Antibody mutations against a Thermus thermophilus type II secretion system protein

An arginine stands out from a strand of this Thermus thermophilus type II secretion system protein, in a site otherwise rich in alanine, glycine, threonine and proline. All structures and binding outcomes here come from computer prediction, and none has been measured.

Target: MYDPLSDAVSRTEGYLKQVRAKAMATTSAYRVSVNGNRLEAAYAGTCRSPSFTPDPALQMELPQGVSAALTPGGAALCFTSRGLLMLLNGGSYTGEPILTLRDTPGRSKALKLLLGGGVVRQ

Starting antibody Fv: VH: EVQLVESGGGLVQPKGSLKLSCAASGFTFRYYNMNWVRQAPGKGLEWVARITSKSDDYVTYYADSVKDRFTISRDDSQSMLYLQMNNLKTEDTAMYYCVRALSDYWGQGTSVTVSS VL: DIQMTQSPASLSASVGETVTITCRASGNITGFLAWFQQKQGKSPQLLVYNAATLKDGVPSRFSGSGSGTQYSLKINSLQPEDFGSYYCQHDDESSQTFGGGTKLEIK

The predicted pose of the binder on its target:
Amino acid sequence: MYDPLSDAVSRTEGYLKQVRAKAMATTSAYRVSVNGNRLEAAYAGTCRSPSFTPDPALQMELPQGVSAALTPGGAALCFTSRGLLMLLNGGSYTGEPILTLRDTPGRSKALKLLLGGGVVRQ
Amino acid sequence: EVQLVESGGGLVQPKGSLKLSCAASGFTFRYYNMNWVRQAPGKGLEWVARITSKSDDYVTYYADSVKDRFTISRDDSQSMLYLQMNNLKTEDTAMYYCVRALSDYWGQGTSVTVSS
Amino acid sequence: DIQMTQSPASLSASVGETVTITCRASGNITGFLAWFQQKQGKSPQLLVYNAATLKDGVPSRFSGSGSGTQYSLKINSLQPEDFGSYYCQHDDESSQTFGGGTKLEIK
């Protein structure tokens, strides 16, 4: 049976690795923003840039019925040109960010984002 | 069309028991996590309990205010959600709503009054 | 253990006005924040989920926004049918937490 939530977890892992790899290959910072059912990437010179340019090649829609959100809410991920992770708009949050995927029936799965740039299923 | 129909509310004395039911239709009930949410007269919304789907092993969660007194359960073959309420207190007086998954669908509620 | 503090508790406004209702979390939450409308004598209805996504069929005069611990519901150009109570909700795996509510009354 097709499981959109498991598919979404796999696609999201692959997507994050792809964005991280592009940040390193282009010597650029890449920001990933979570917009409900989409992950969107944009680049800049550094993660601290006041503005980012969207990268249309790195937009990913989640499977139908699946949405994603970060802990902390409203934050964004930023991969440095060396592939390290910075958290943008995280406020006072000090832990590793968590990306939670959730389907319409209410089941969830989570990915922890490591500061070294890796992704771990929880 | 998704429908959630609660029943079993009524007047009960403190320390009494009551069992609420919710009949679900219009969707594949067994796939969905389900919740009970209550609202005391003139007050706000308070989450009561959750039971997950079979694929998530029917795990139950309870608000602290009802833990050890209320039991949420489900019967997937009949598409029914239940709330067994024991040792009722006057503060349990509320409209009780059956709520699907991420709160996208709500029943019309069943009224419970706990009064001496 | 997250508390959701909703403000204002009540609000009087006229048809045609724009109002904003806010919800503050006691700590950082996931972005799974929702807004509900409850009209007198009715069950709540979902308006906004995932902080900013309008449920199908909800008028575009409603919008949600926010991040971190601060979230808002904005209602542009109030209509007579918009008066009632509004609740924010944070939902996670083990629990739901509602804000205390905002009663929106006609002035």

H: and L: mark the heavy and light chains, each numbered sequentially, and unprefixed residues are the target's. Each mutant is built on and compared with the template, the best design so far.

Q: H:R100 grazes T104, L:G31 forms a backbone hydrogen bond with L70, and L:F32 rests on A68, A69, T100 and R102. What follows from R to L at position H:100, G to V at L:31 and F to D at L:32?

A: Predicted affinity decreases sharply, and the mutant cannot be placed reliably on the target. Aspartate may suit the alanine patch poorly, or valine may crowd the backbone pairing, but the effects cannot be separated.

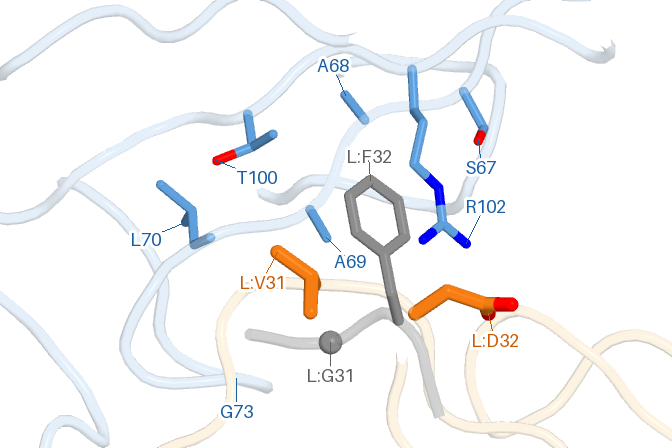
V at L:31 and D at L:32, overlaid on the template's pose near L70, A69 and R102, with old side chains gray, new ones orange and target residues blue. The close-ups each come from a single predicted structure, whose polar contacts are dashed; the description keeps to bonds found in a majority of the models.

Q: H:Y32 lies against T104 and P105. How does Y to F at position H:32 fare?

A: The prediction is essentially unchanged, so the template stays. Phenylalanine keeps both contacts, suggesting that the hydroxyl adds little.

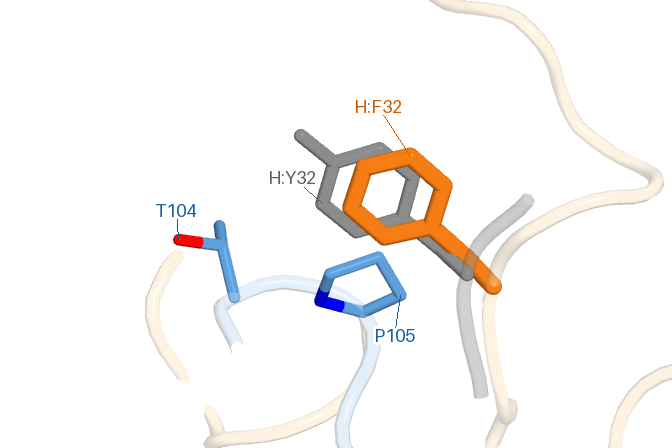
Y to F at H:32, beside T104 and P105.

Q: L:N28, in the first light-chain loop, leans on Y93. What does N to T at position L:28 do?

A: Predicted affinity increases, and this mutant becomes the template. Threonine touches P72 as well as Y93, and nearby L:T30 gains a hydrogen bond to T71. The added methyl group plausibly suits the proline's nonpolar ring.

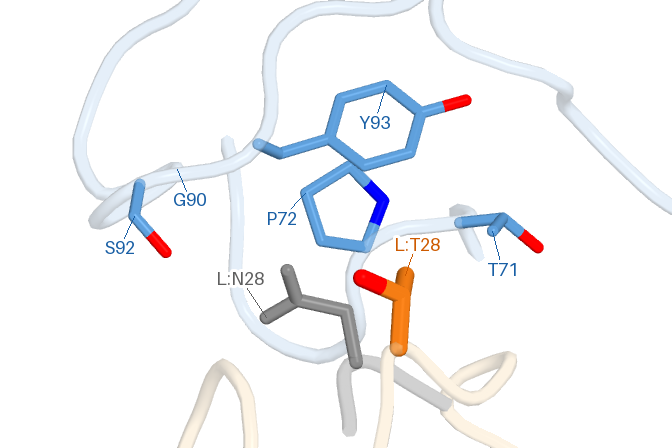
N to T at L:28, with T71, P72 and Y93.

Q: L:T30 touches A69 and hydrogen-bonds to T71, while H:Y58 and L:Y49 have no lasting target contact. What about Y to A at position H:58, T to S at L:30 and Y to H at L:49?

A: The mutant comes out ahead in the prediction, and all three mutations enter the template. Serine simply rests on T71, and the other two positions remain out of contact, so the contacts do not explain the gain.

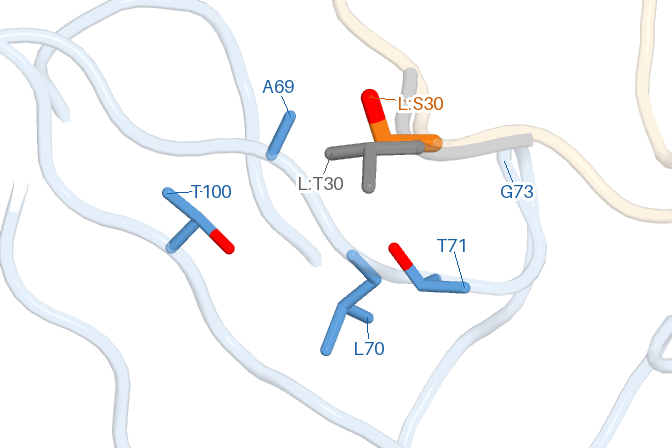
T to S at L:30, near A69 and T71.

Q: H:L102 contacts R102, T104 and G106, L:F32 covers A68, A69, T100 and R102, and L:D91 forms a salt bridge with R102. What happens with L to V at position H:102, F to N at L:32 and D to F at L:91?

A: Binding is far less likely, by the model, which finds no dependable arrangement for the complex. Three neighbors of R102 change together, so lost nonpolar cover and lost charge pairing are both possible causes.

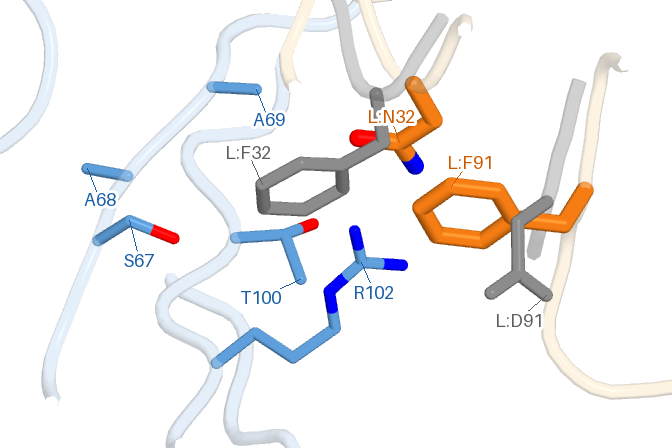
N at L:32 and F at L:91, overlaid on the template's pose near A68, A69 and R102.

Q: H:Y32 meets T104 and P105, H:L102 spans R102, T104 and G106, and L:E93 brushes S108. How do Y to L at position H:32, L to I at H:102 and E to D at L:93 compare?

A: This is a much poorer predicted binder. L:D93 hydrogen-bonds to S108, but H:L32 keeps only P105, H:I102 keeps only R102, and H:N33 no longer rests on G106. Thinner packing along this loop probably outweighs the new bond.

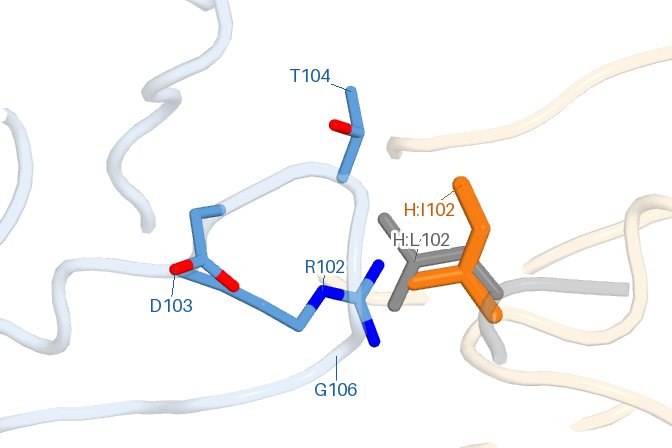
L to I at H:102, with R102, T104 and G106.

Q: L:S30 sits against T71. What is the effect of S to F at position L:30?

A: The mutation is predicted to destabilize the complex greatly. Phenylalanine still touches T71, and L:N50 gains a hydrogen bond to S67. However, L:G31 loses its backbone bond to L70, L:T28 leaves Y93, and L:S67 leaves G74. The bulky ring seems to push the loop out of place.

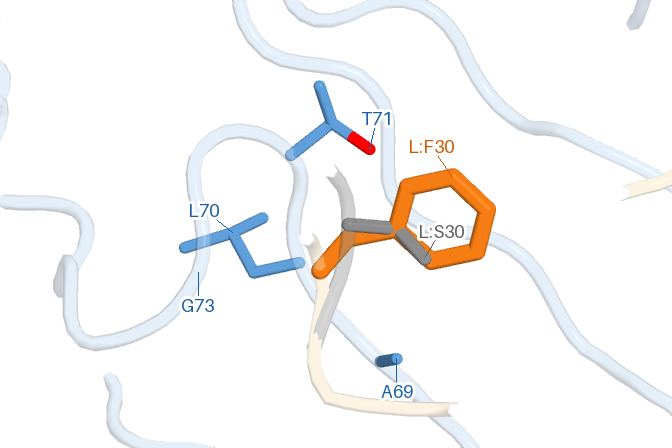
S to F at L:30, near L70, T71 and G73.

Q: L:T53 has no stable contact with the target. What comes of T to N at position L:53?

A: Predicted affinity holds about level, and the template is kept. Asparagine just reaches G36, probably too lightly to matter.

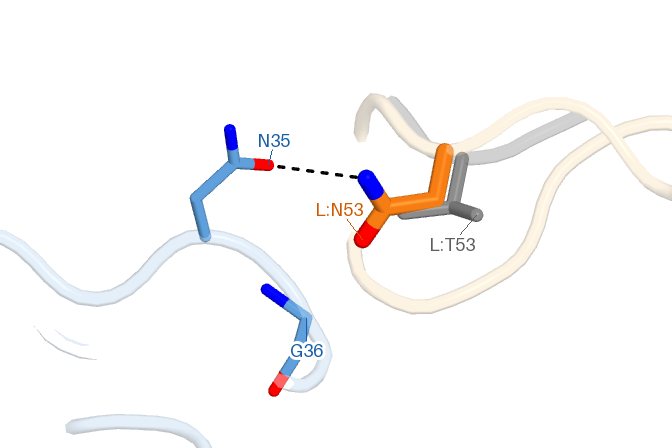
T to N at L:53, near N35 and G36.

Q: H:L102 lies across R102, T104 and G106, L:S30 touches T71, and L:D91 pairs with R102. What results from L to I at position H:102, S to D at L:30 and D to S at L:91?

A: The mutant comes out far behind in the prediction. L:D30 still touches T71, but isoleucine again reaches only R102, and L:S91 replaces the salt bridge with hydrogen bonds. A neutral serine may hold the arginine less well, though no mutation is tested alone.

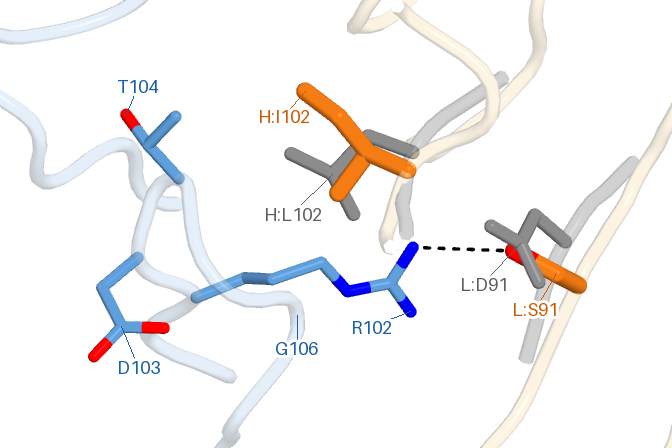
L to I at H:102 and D to S at L:91, around R102, T104 and G106.

Q: H:T52, H:S103 and L:T53 all lack persistent target contacts. What do T to K at position H:52, S to F at H:103 and T to N at L:53 do together?

A: They give a better predicted binder, which becomes the template. Neither heavy-chain position engages the target, while L:N53 skims N35 and G36. L:N50 gains a hydrogen bond to the A68 backbone, and H:D56 leaves R107. Since L:N53 alone changed little, the heavy-chain mutations probably contribute indirectly.

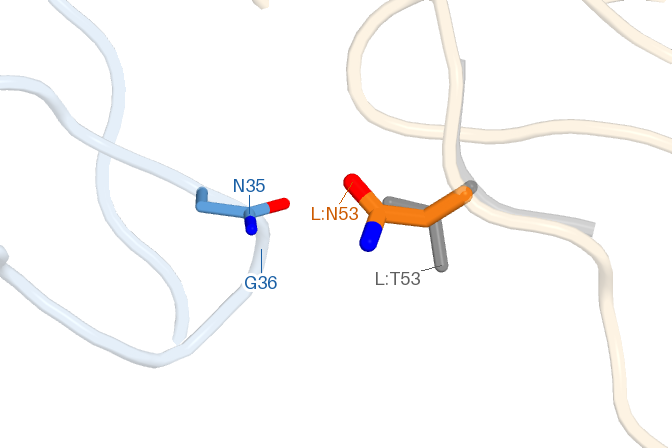
T to N at L:53, with N35 and G36.

Q: L:T28 contacts P72 and Y93, L:S30 contacts T71, and L:N53 skims N35 and G36. How do T to N at position L:28, S to A at L:30 and N to D at L:53 fare?

A: Predicted affinity decreases steeply, with no trustworthy placement on the target. Undoing the helpful threonine may contribute, but the starting design docked with asparagine there, so the lost serine hydroxyl or added charge probably matters too.

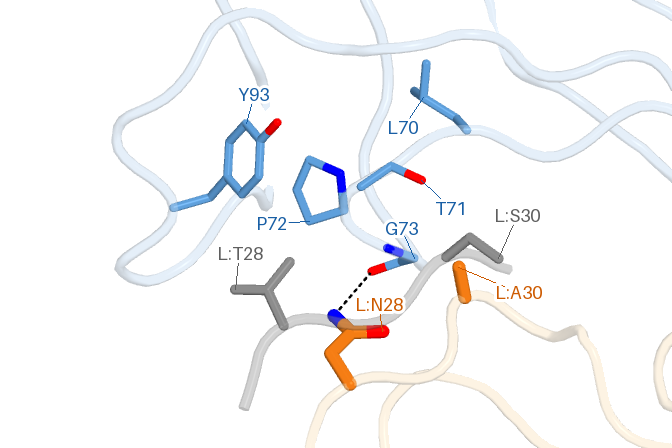
N at L:28 and A at L:30, overlaid on the template's pose near T71, P72 and Y93.

Q: H:Y32 touches T104 and P105, H:R100 grazes T104, and L:I29 bonds to G73 backbone to backbone. What about Y to F at position H:32, R to A at H:100 and I to Y at L:29?

A: By the model, this mutant is much less likely to bind. The G73 bond survives, but H:F32 and H:A100 both miss T104, and L:N50 switches from A68 to S67. H:F32 was tolerated alone, which points toward the other mutations, perhaps through altered loop shapes.

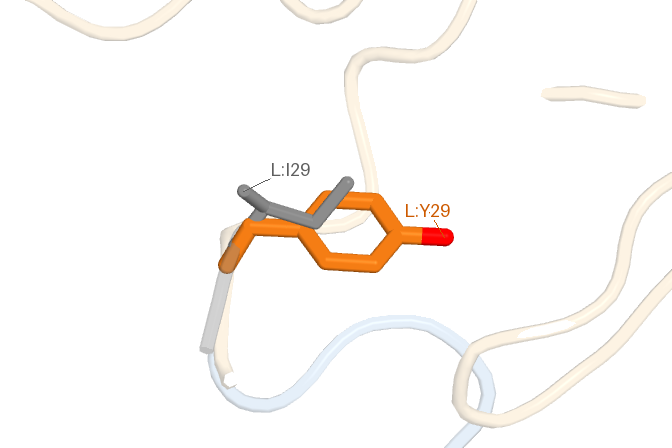
I to Y at L:29, with no target residue close enough to draw.

Q: H:Y31 makes glancing contact with P105. What does Y to F at position H:31 change?

A: Little changes in the prediction, and the template stands. The same faint contact remains, so the hydroxyl appears dispensable.

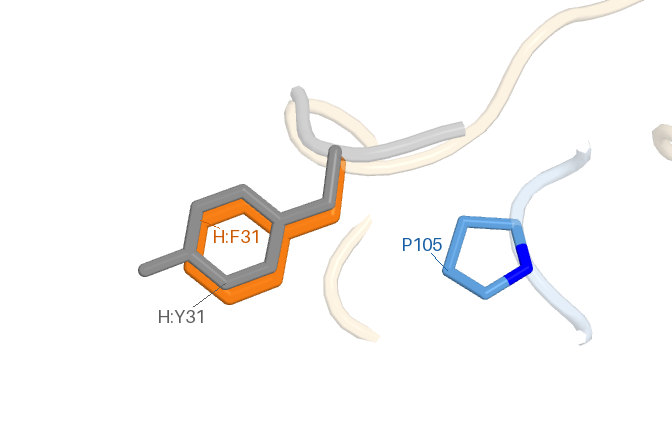
Y to F at H:31, beside P105.

Q: H:A101 nestles against P105. What follows from A to M at position H:101?

A: It is predicted to destabilize the complex severely. Methionine reaches both P105 and G106, but H:L102 loses G106 and L:N50 loses its bond to A68. The longer side chain likely displaces its neighbors.

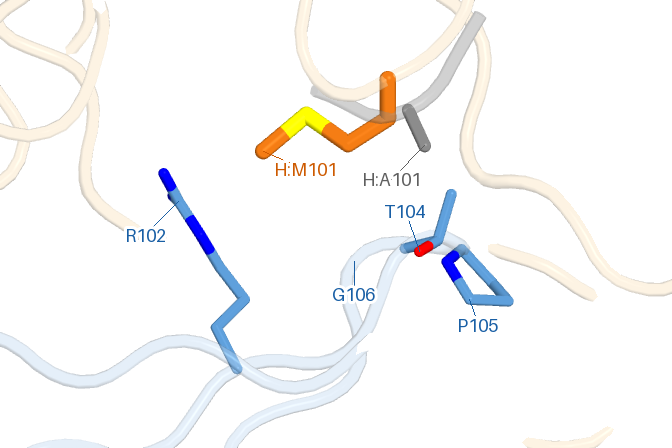
A to M at H:101, with R102, T104, P105 and G106.

The best design carries H:K52, H:A58, H:F103, L:T28, L:S30, L:H49 and L:N53. It is a far better predicted binder than the start, with a confidently modelled interface.

Final design: VH: EVQLVESGGGLVQPKGSLKLSCAASGFTFRYYNMNWVRQAPGKGLEWVARIKSKSDDAVTYYADSVKDRFTISRDDSQSMLYLQMNNLKTEDTAMYYCVRALFDYWGQGTSVTVSS VL: DIQMTQSPASLSASVGETVTITCRASGTISGFLAWFQQKQGKSPQLLVHNAANLKDGVPSRFSGSGSGTQYSLKINSLQPEDFGSYYCQHDDESSQTFGGGTKLEIK

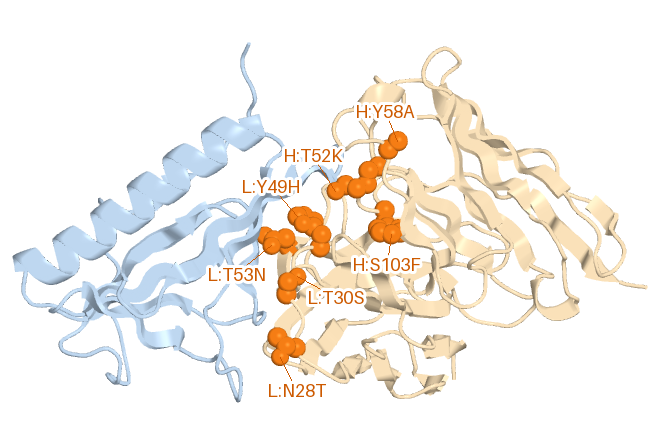
The final complex, with the target pale blue, the binder pale orange and side chains that differ from the start as orange spheres.

The predictions favor surrounding R102 with aspartate at L:91, phenylalanine at L:32 and leucine at H:102, although these were only changed in combinations. The loop from T104 to G106 appears to want an aromatic ring at H:32, a small side chain at H:101 and the hydrogen bonds of H:N33.

On the light-chain side, they favor threonine at L:28 against P72 and Y93, and a small hydroxyl-bearing residue at L:30. Backbone bonds from L:G31 to L70, and from L:I29 and L:G68 to G73, appear worth preserving, as does the bond from L:N50 to A68. Above all, the predictions argue against bulk at L:30 or H:101, where a larger side chain costs its neighbors their contacts.